# A minibinder at the surface of ketohydroxyglutarate aldolase

The target is ketohydroxyglutarate aldolase from Planctomycetia, possibly a single domain of it.

Target sequence: MAEPMKVIVTLDDKHVPEIEQIAAQCEAAGMKVMSQLEMLGQITGDVDPKLQAALREIPGVLSVEESKDVQL

Starting binder: GKLDLNSSNIKDVTKEKADELVAKAKELGIKVELTPDEKAYPHPLISNAPNFWQFRFKDKDSGEGYEIAARFVSEKAKEDFFRIFRDVFLN

A model of the two together, with the target as the first chain:
């Protein structure tokens, strides 16, 4: 696997109650899920850049954004 | 809005400060969430994306890890959030 990238998966509002099931689908697609942010409707974690596009295909996923880490 | 963060301008990171940030952000209608984080990093970590911001830290007193996450629906909300963050954590 190439170097993983940090991503933020955002759910549409209708699918937020299904966040646990959608997070499991993200894991099945190769994402290492770090947080499920139910109040925000977002799932965070790491994924191989080659697999990022597959996350967008999961029903209920509105967007997938790369996040940048800054260590203090 | 931008944050100019480094190890010298963040001091005494605590859950109490995080609670204050969350409360103030919620007063302005900003979606924000504070959760426990089992991966308590040895120094604070920020993750940043256009409409998402996250701050992971270890509470100075207890040593327990926490995560603040925010979702922005506008540039104004982002600017307001960063202003509150500076007020609570950087001064």

Every structure and every change in binding described here is a computed prediction, not a measurement.

## The binder's second strand and its flanking loops

If L45V goes ahead, the mutant is predicted to match the parent sequence as a binder of the target. Leu45, in the binder's second strand, lies against the target's Asp69 and Gln71, while the shorter valine reaches only Asp69. The contact with Gln71 therefore seems dispensable here. With nothing gained, the starting design remains the parent sequence, the best so far and the basis for the next mutant.

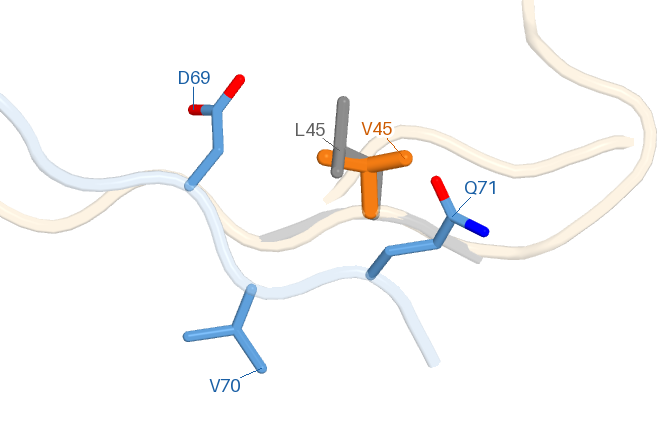
L45V beside the target's Asp69, Val70 and Gln71, with the old side chain in gray, the new one in orange and target residues in blue. These views use one predicted model apiece and draw its polar contacts as dashes; only those that persist from model to model count as bonds in the text.

H43F/A70R seems, in the prediction, to diminish affinity. The binder's loop residue His43 rests on the target's Gln71 and hydrogen-bonds to it, and Ala70, in the binder's fourth strand, only grazes the target's Leu40. The mutant cannot be placed reliably on the target, so its contacts are unknown. Phenylalanine lacks histidine's hydrogen-bonding nitrogens, and arginine needs far more room than alanine. Either could be the trouble, and neither is kept.

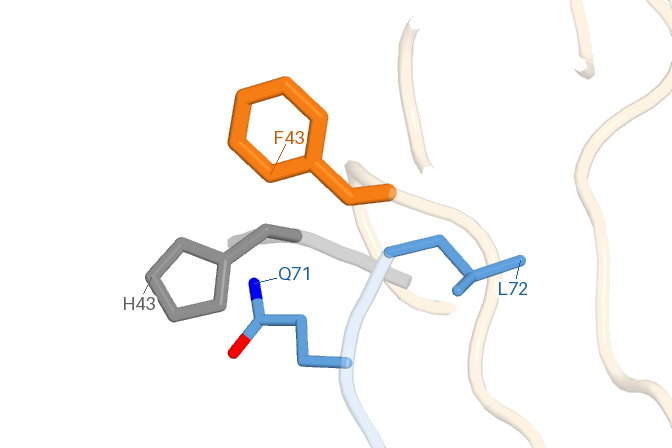
H43F with the target's Gln71 and Leu72.

The N51H change seems to help predicted binding. Asn51, in the loop after the binder's second strand, makes only glancing contact with the target's Gln42 and Glu65. With histidine there, the backbone hydrogen-bonds to both, and the side chain lies against Glu65 and hydrogen-bonds to it too. The neighboring binder residue Pro50 also settles onto Glu65. An imidazole ring offers a flat surface and a hydrogen-bond donor together, which plausibly suits a glutamate. N51H joins the parent sequence.

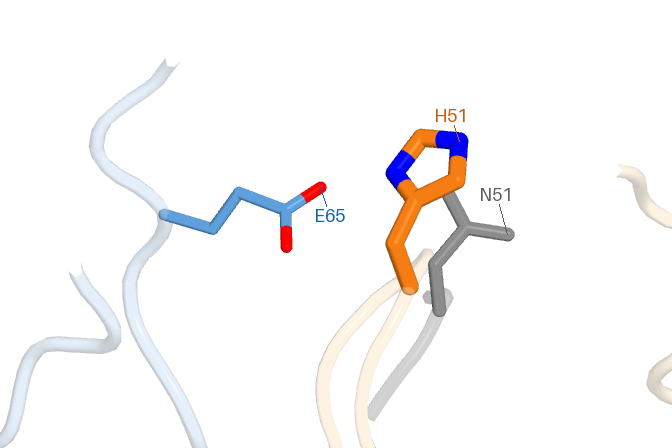
N51H next to the target's Glu65.

## Around the target's Leu37, Leu40 and Glu65

Mutant R71M is predicted to be affinity-lowering. Arg71, in the binder's fourth strand, stretches across the target's Leu40 and Gln42 and hydrogen-bonds to the Leu40 backbone. Methionine retains only the packing on Gln42, and the binder's His51 loses its backbone bond to that residue. Methionine can imitate arginine's long hydrocarbon stem but not its charged, hydrogen-donating tip, so the tip probably matters. Arg71 stays.

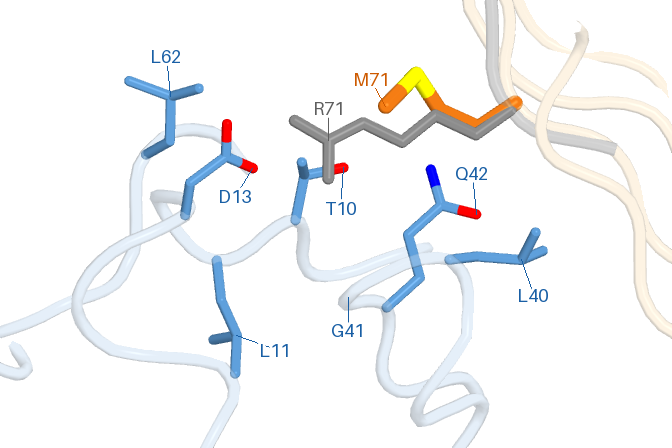
R71M among the target's Leu11, Asp13, Leu40 and Gln42.

When A49Y/P50V is introduced into the parent sequence, predicted binding declines sharply. The binder's Ala49 closes the second strand against the target's Ser67, and Pro50 begins the following loop against the target's Glu65. No trustworthy model of the mutant complex emerges. Tyrosine may be too bulky for the alanine site, or the loop may need proline's constrained backbone to position His51. The pair is dropped without showing which explanation applies.

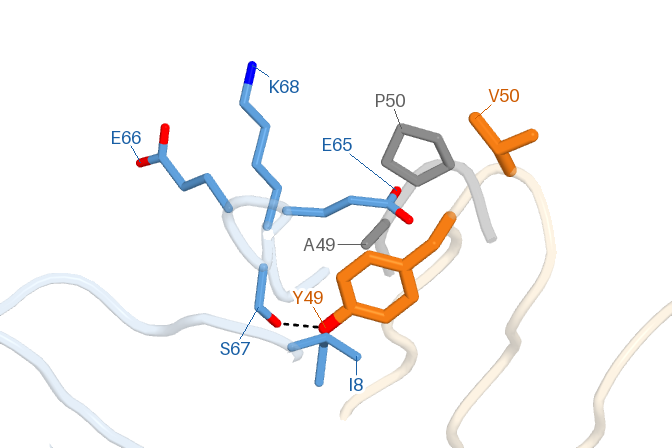
A49Y/P50V near the target's Ile8, Glu65, Glu66, Ser67 and Lys68.

If E67Y/R71Q goes ahead, the parent sequence is expected to remain the better binder. In the binder's fourth strand, Glu67 hardly reaches the target's Leu37, whereas tyrosine packs against it. Gln71, however, repeats the pattern of methionine: it touches only the target's Gln42, the contacts with the target's Leu40 disappear, and the binder's His51 loses its bond to Gln42. This suggests that a shorter, neutral polar group cannot stand in for arginine, although the tyrosine's own effect is unresolved. Neither replacement is retained.

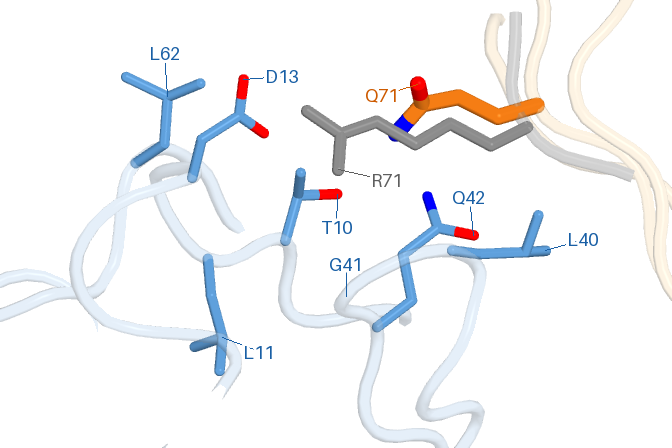
R71Q among the target's Leu11, Asp13, Leu40 and Gln42.

E33H/A69N seems to enhance predicted affinity. Glu33, in the binder's first strand, contacts the target's Leu37, Met39 and Leu40 and hydrogen-bonds to the backbone of the latter two. Histidine simply rests on Met39. In the fourth strand, Ala69 only brushes the target's Leu37 and Leu40, while asparagine packs on Leu37. Elsewhere, the binder's Phe52 loses touch with the target's Gln42.

With several contacts lost, the contacts alone do not explain the gain. Removing a negative charge from a largely hydrophobic patch may help, but neither replacement can be credited separately. Both enter the parent sequence.

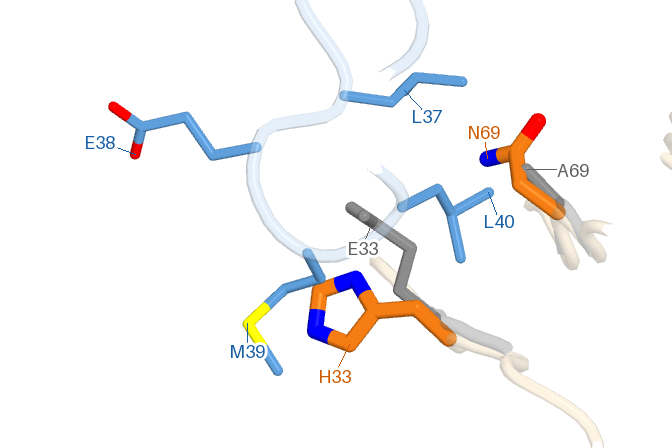
E33H/A69N facing the target's Leu37, Glu38, Met39 and Leu40.

## The target's Leu72 and Asp13

The K31L/P44E change seems to hurt modelled binding. In the current parent sequence, the loop residue Lys31 forms a salt bridge with the target's Asp13, which leucine trades for packing on the target's Leu40. Glu44 preserves both the packing and the backbone hydrogen bond that the binder's Pro44 makes with the target's Leu72.

The effects also spread. The binder's Asn48 gains a backbone bond to the target's Ser67, and its Phe55 meets Leu72. Meanwhile, its Leu5 leaves Leu72, and its Arg71 loses a bond to the backbone of the target's Leu11. The missing salt bridge is a reasonable suspect, but only one of several. The parent sequence is unchanged.

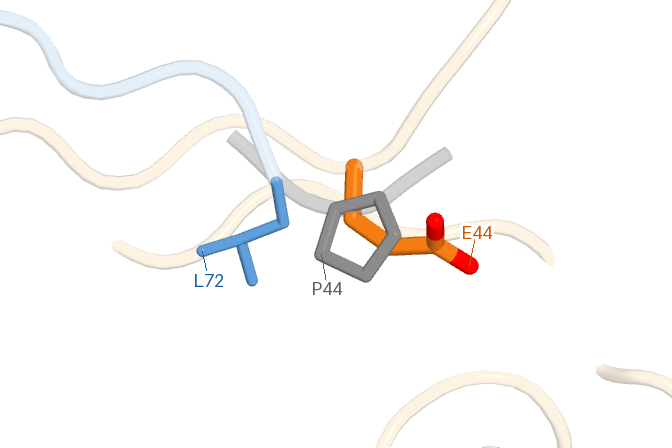
P44E beside the target's Leu72.

Mutant I10L is predicted to be affinity-preserving. Ile10, in a binder loop, packs against Leu72, the target's C-terminal residue. Leucine has the same size but branches farther from the backbone, and it makes only marginal contact. Close packing from this position thus appears optional. The replacement offers no advantage here and is not adopted.

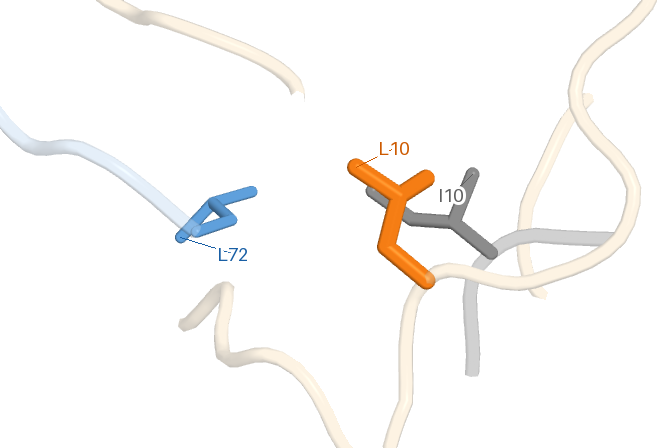
I10L near the target's Leu72.

When L5M/R71V is introduced, predicted binding to the target falls steeply. The binder's loop residue Leu5 packs on the target's Leu72. Its Arg71, in this parent sequence, hydrogen-bonds to the backbones of the target's Leu11 and Leu40, forms a salt bridge with Asp13, and packs on Leu40 and Gln42. The mutant's placement is too uncertain to read contacts from. Valine's short, nonpolar side chain could supply none of those polar links, though Met5 may share the blame. Both replacements are discarded.

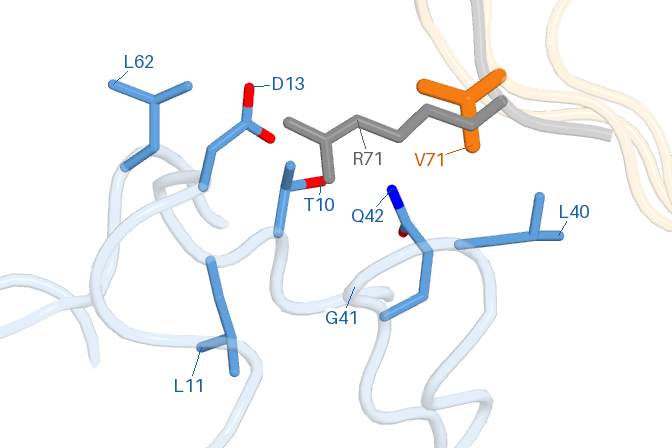
R71V among the target's Leu11, Asp13, Leu40 and Gln42.

If L5I goes ahead, the parent sequence is expected to outperform the mutant. The binder's Leu5 sits against the target's Leu72, but isoleucine scarcely reaches it. Because the two are isomers and nothing else is replaced, shape is the likely cause. A similar loosening is tolerated at binder position 10, so neighbors of the same target residue need not be equally important. Leu5 stays.

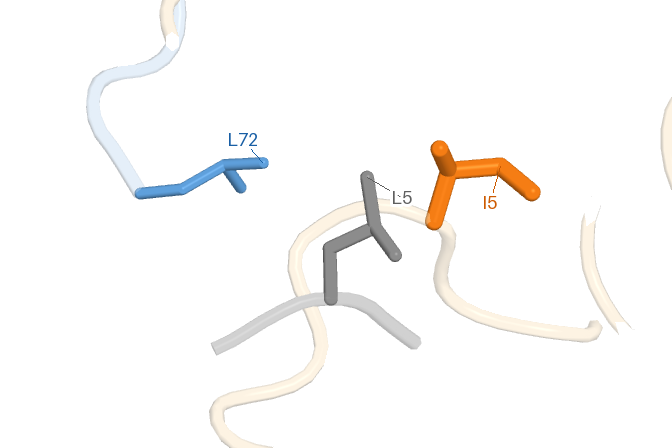
L5I near the target's Leu72.

## Loop contacts with Glu65, Asp13 and Leu72

P44N/H51N seems to diminish predicted affinity greatly. The binder's Asn44 keeps the backbone hydrogen bond to the target's Leu72 but loses proline's packing. Asn51 still hydrogen-bonds to the target's Glu65 through both backbone and side chain, yet it lacks histidine's packing there and the bond to the target's Gln42. The binder's His43 also slips off the target's Gln71, while its Leu45 and Phe55 gain contacts with the target's Asp69 and Leu72, respectively.

Since most of the hydrogen bonds at the replaced positions survive, the surfaces of the two rings may be what is missed. That agrees with the predicted benefit of N51H alone, but does not apportion the loss. Pro44 and His51 remain.

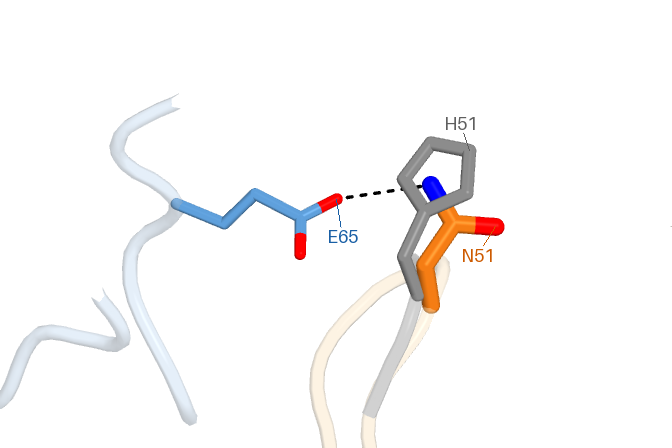
H51N next to the target's Glu65.

The K31F/P50K change seems to hurt predicted binding badly. It removes the binder's Lys31, which pairs with the target's Asp13, and its Pro50, which lies on the target's Glu65. The resulting complex cannot be modelled with confidence. Phenylalanine cannot form a salt bridge, and lysine, however attractive beside a glutamate, lacks proline's rigidity. Each position has now figured in two setbacks, always with another replacement, so the evidence on each is indirect. The pair is rejected.

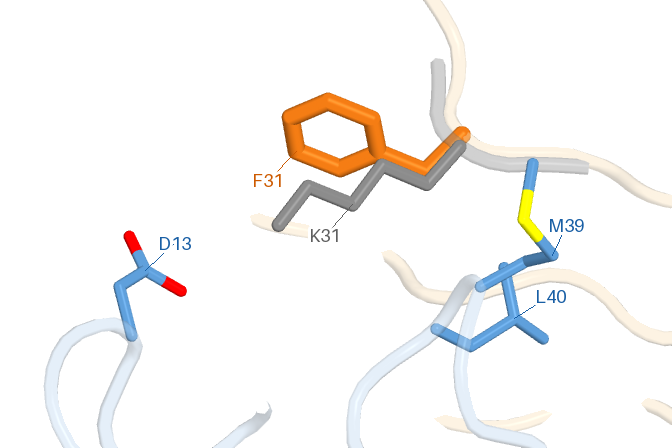
K31F with the target's Asp13, Met39 and Leu40.

Mutant L5Q/E67M is predicted to be strongly affinity-lowering. Gln5 makes no consistent contact with the target, giving up leucine's hold on the target's Leu72, although the binder's Ser7 now touches that residue. Binder position 67 has no stable target contact as either glutamate or methionine. The binder's Arg71 also loses its bond to the backbone of the target's Leu11. A polar amide is a poor partner for leucine, which points to position 5, but an indirect effect of Met67 remains possible. Neither is carried forward.

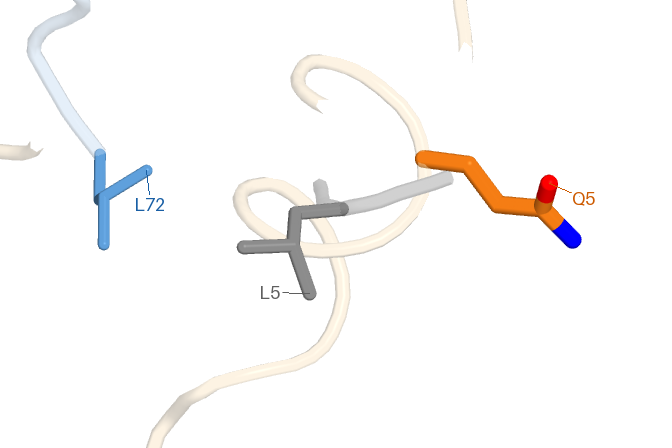
L5Q near the target's Leu72.

## The binder's fourth strand and its partners

When L5A/R71V is introduced into the parent sequence, predicted binding drops markedly, and the mutant has no dependable placement on the target. Alanine is probably too short to reach the target's Leu72 as Leu5 does. Valine again removes the arginine that links the binder to the target's Leu11, Asp13 and Leu40. The resemblance to L5M/R71V suggests a shared cause in Val71, but position 5 is itself sensitive. The parent sequence stands.

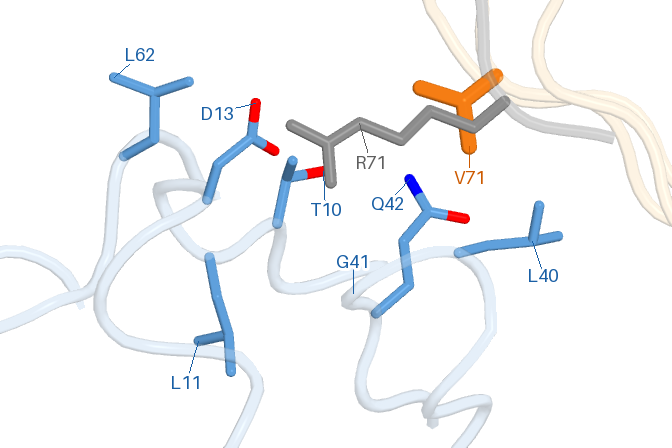
R71V with the target's Leu11, Asp13, Leu40 and Gln42.

If I10L/N69S goes ahead, the mutant is expected to outperform the parent sequence. As before, the binder's Leu10 only skims the target's Leu72, where isoleucine packs. Ser69 gives up asparagine's packing on the target's Leu37 for light contact with Leu37 and Leu40, and the binder's Phe52 regains the target's Gln42. Because I10L alone is neutral in the same parent sequence, the gain likely comes from serine, by itself or in combination. A smaller side chain may let the neighboring surfaces settle together. Both replacements are adopted.

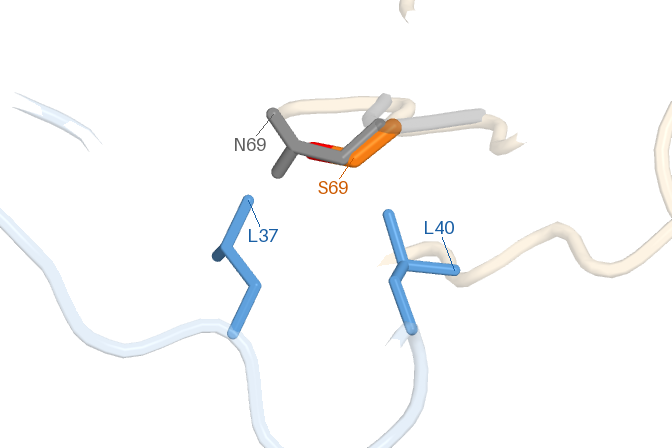
N69S facing the target's Leu37 and Leu40.

A49I/A70S seems to diminish predicted affinity severely. The binder's Ala49 fits against the target's Ser67, and its Ala70 lies just within reach of the target's Leu40 and Gln42. The prediction yields no convincing arrangement for the mutant. Isoleucine, like tyrosine earlier, may crowd position 49, while serine adds a hydroxyl that position 70 may not accommodate. Neither effect is isolated, and both alanines are kept.

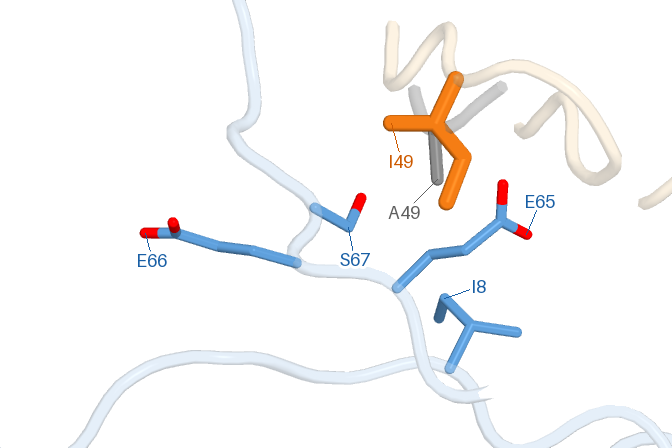
A49I near the target's Ile8, Glu65, Glu66 and Ser67.

## What the target wants from a binder

The best design carries I10L/E33H/N51H/A69S relative to the start. It is predicted to bind far better, with a confidently modelled interface.

Final binder: GKLDLNSSNLKDVTKEKADELVAKAKELGIKVHLTPDEKAYPHPLISNAPHFWQFRFKDKDSGEGYEISARFVSEKAKEDFFRIFRDVFLN

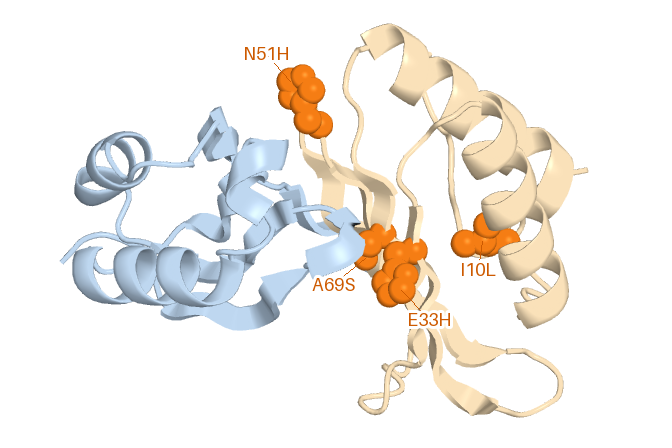
The whole final complex, with the target in pale blue, the binder in pale orange and the side chains that differ from the start as orange spheres.

The predictions favor a binder that runs alongside the target's C-terminal stretch, with backbone hydrogen bonds from Pro44, Ile46 and Asn48 to the target's Leu72, Val70 and Lys68. The binder's Ser47 bonds to the target's Asp69, and its Phe52 covers the target's Ile8, Leu37, Gln42 and Thr44, though these contacts are not tested by replacement.

The clearest side-chain preferences are leucine at binder position 5 for the target's Leu72, histidine at 51 for its Glu65, and arginine at 71 for its Asp13 and the backbones of Leu11 and Leu40. Paired replacements more tentatively support the binder's Lys31, His33, His43, Pro44 and Pro50, alanines at 49 and 70, and a small serine at 69. Positions 10 and 45 tolerate the conservative hydrophobic swaps tried.

The predictions argue against neutral residues at binder position 71 and reshaped or polar ones at 5, and, less firmly, against bulk at 49 or loss of the loop prolines.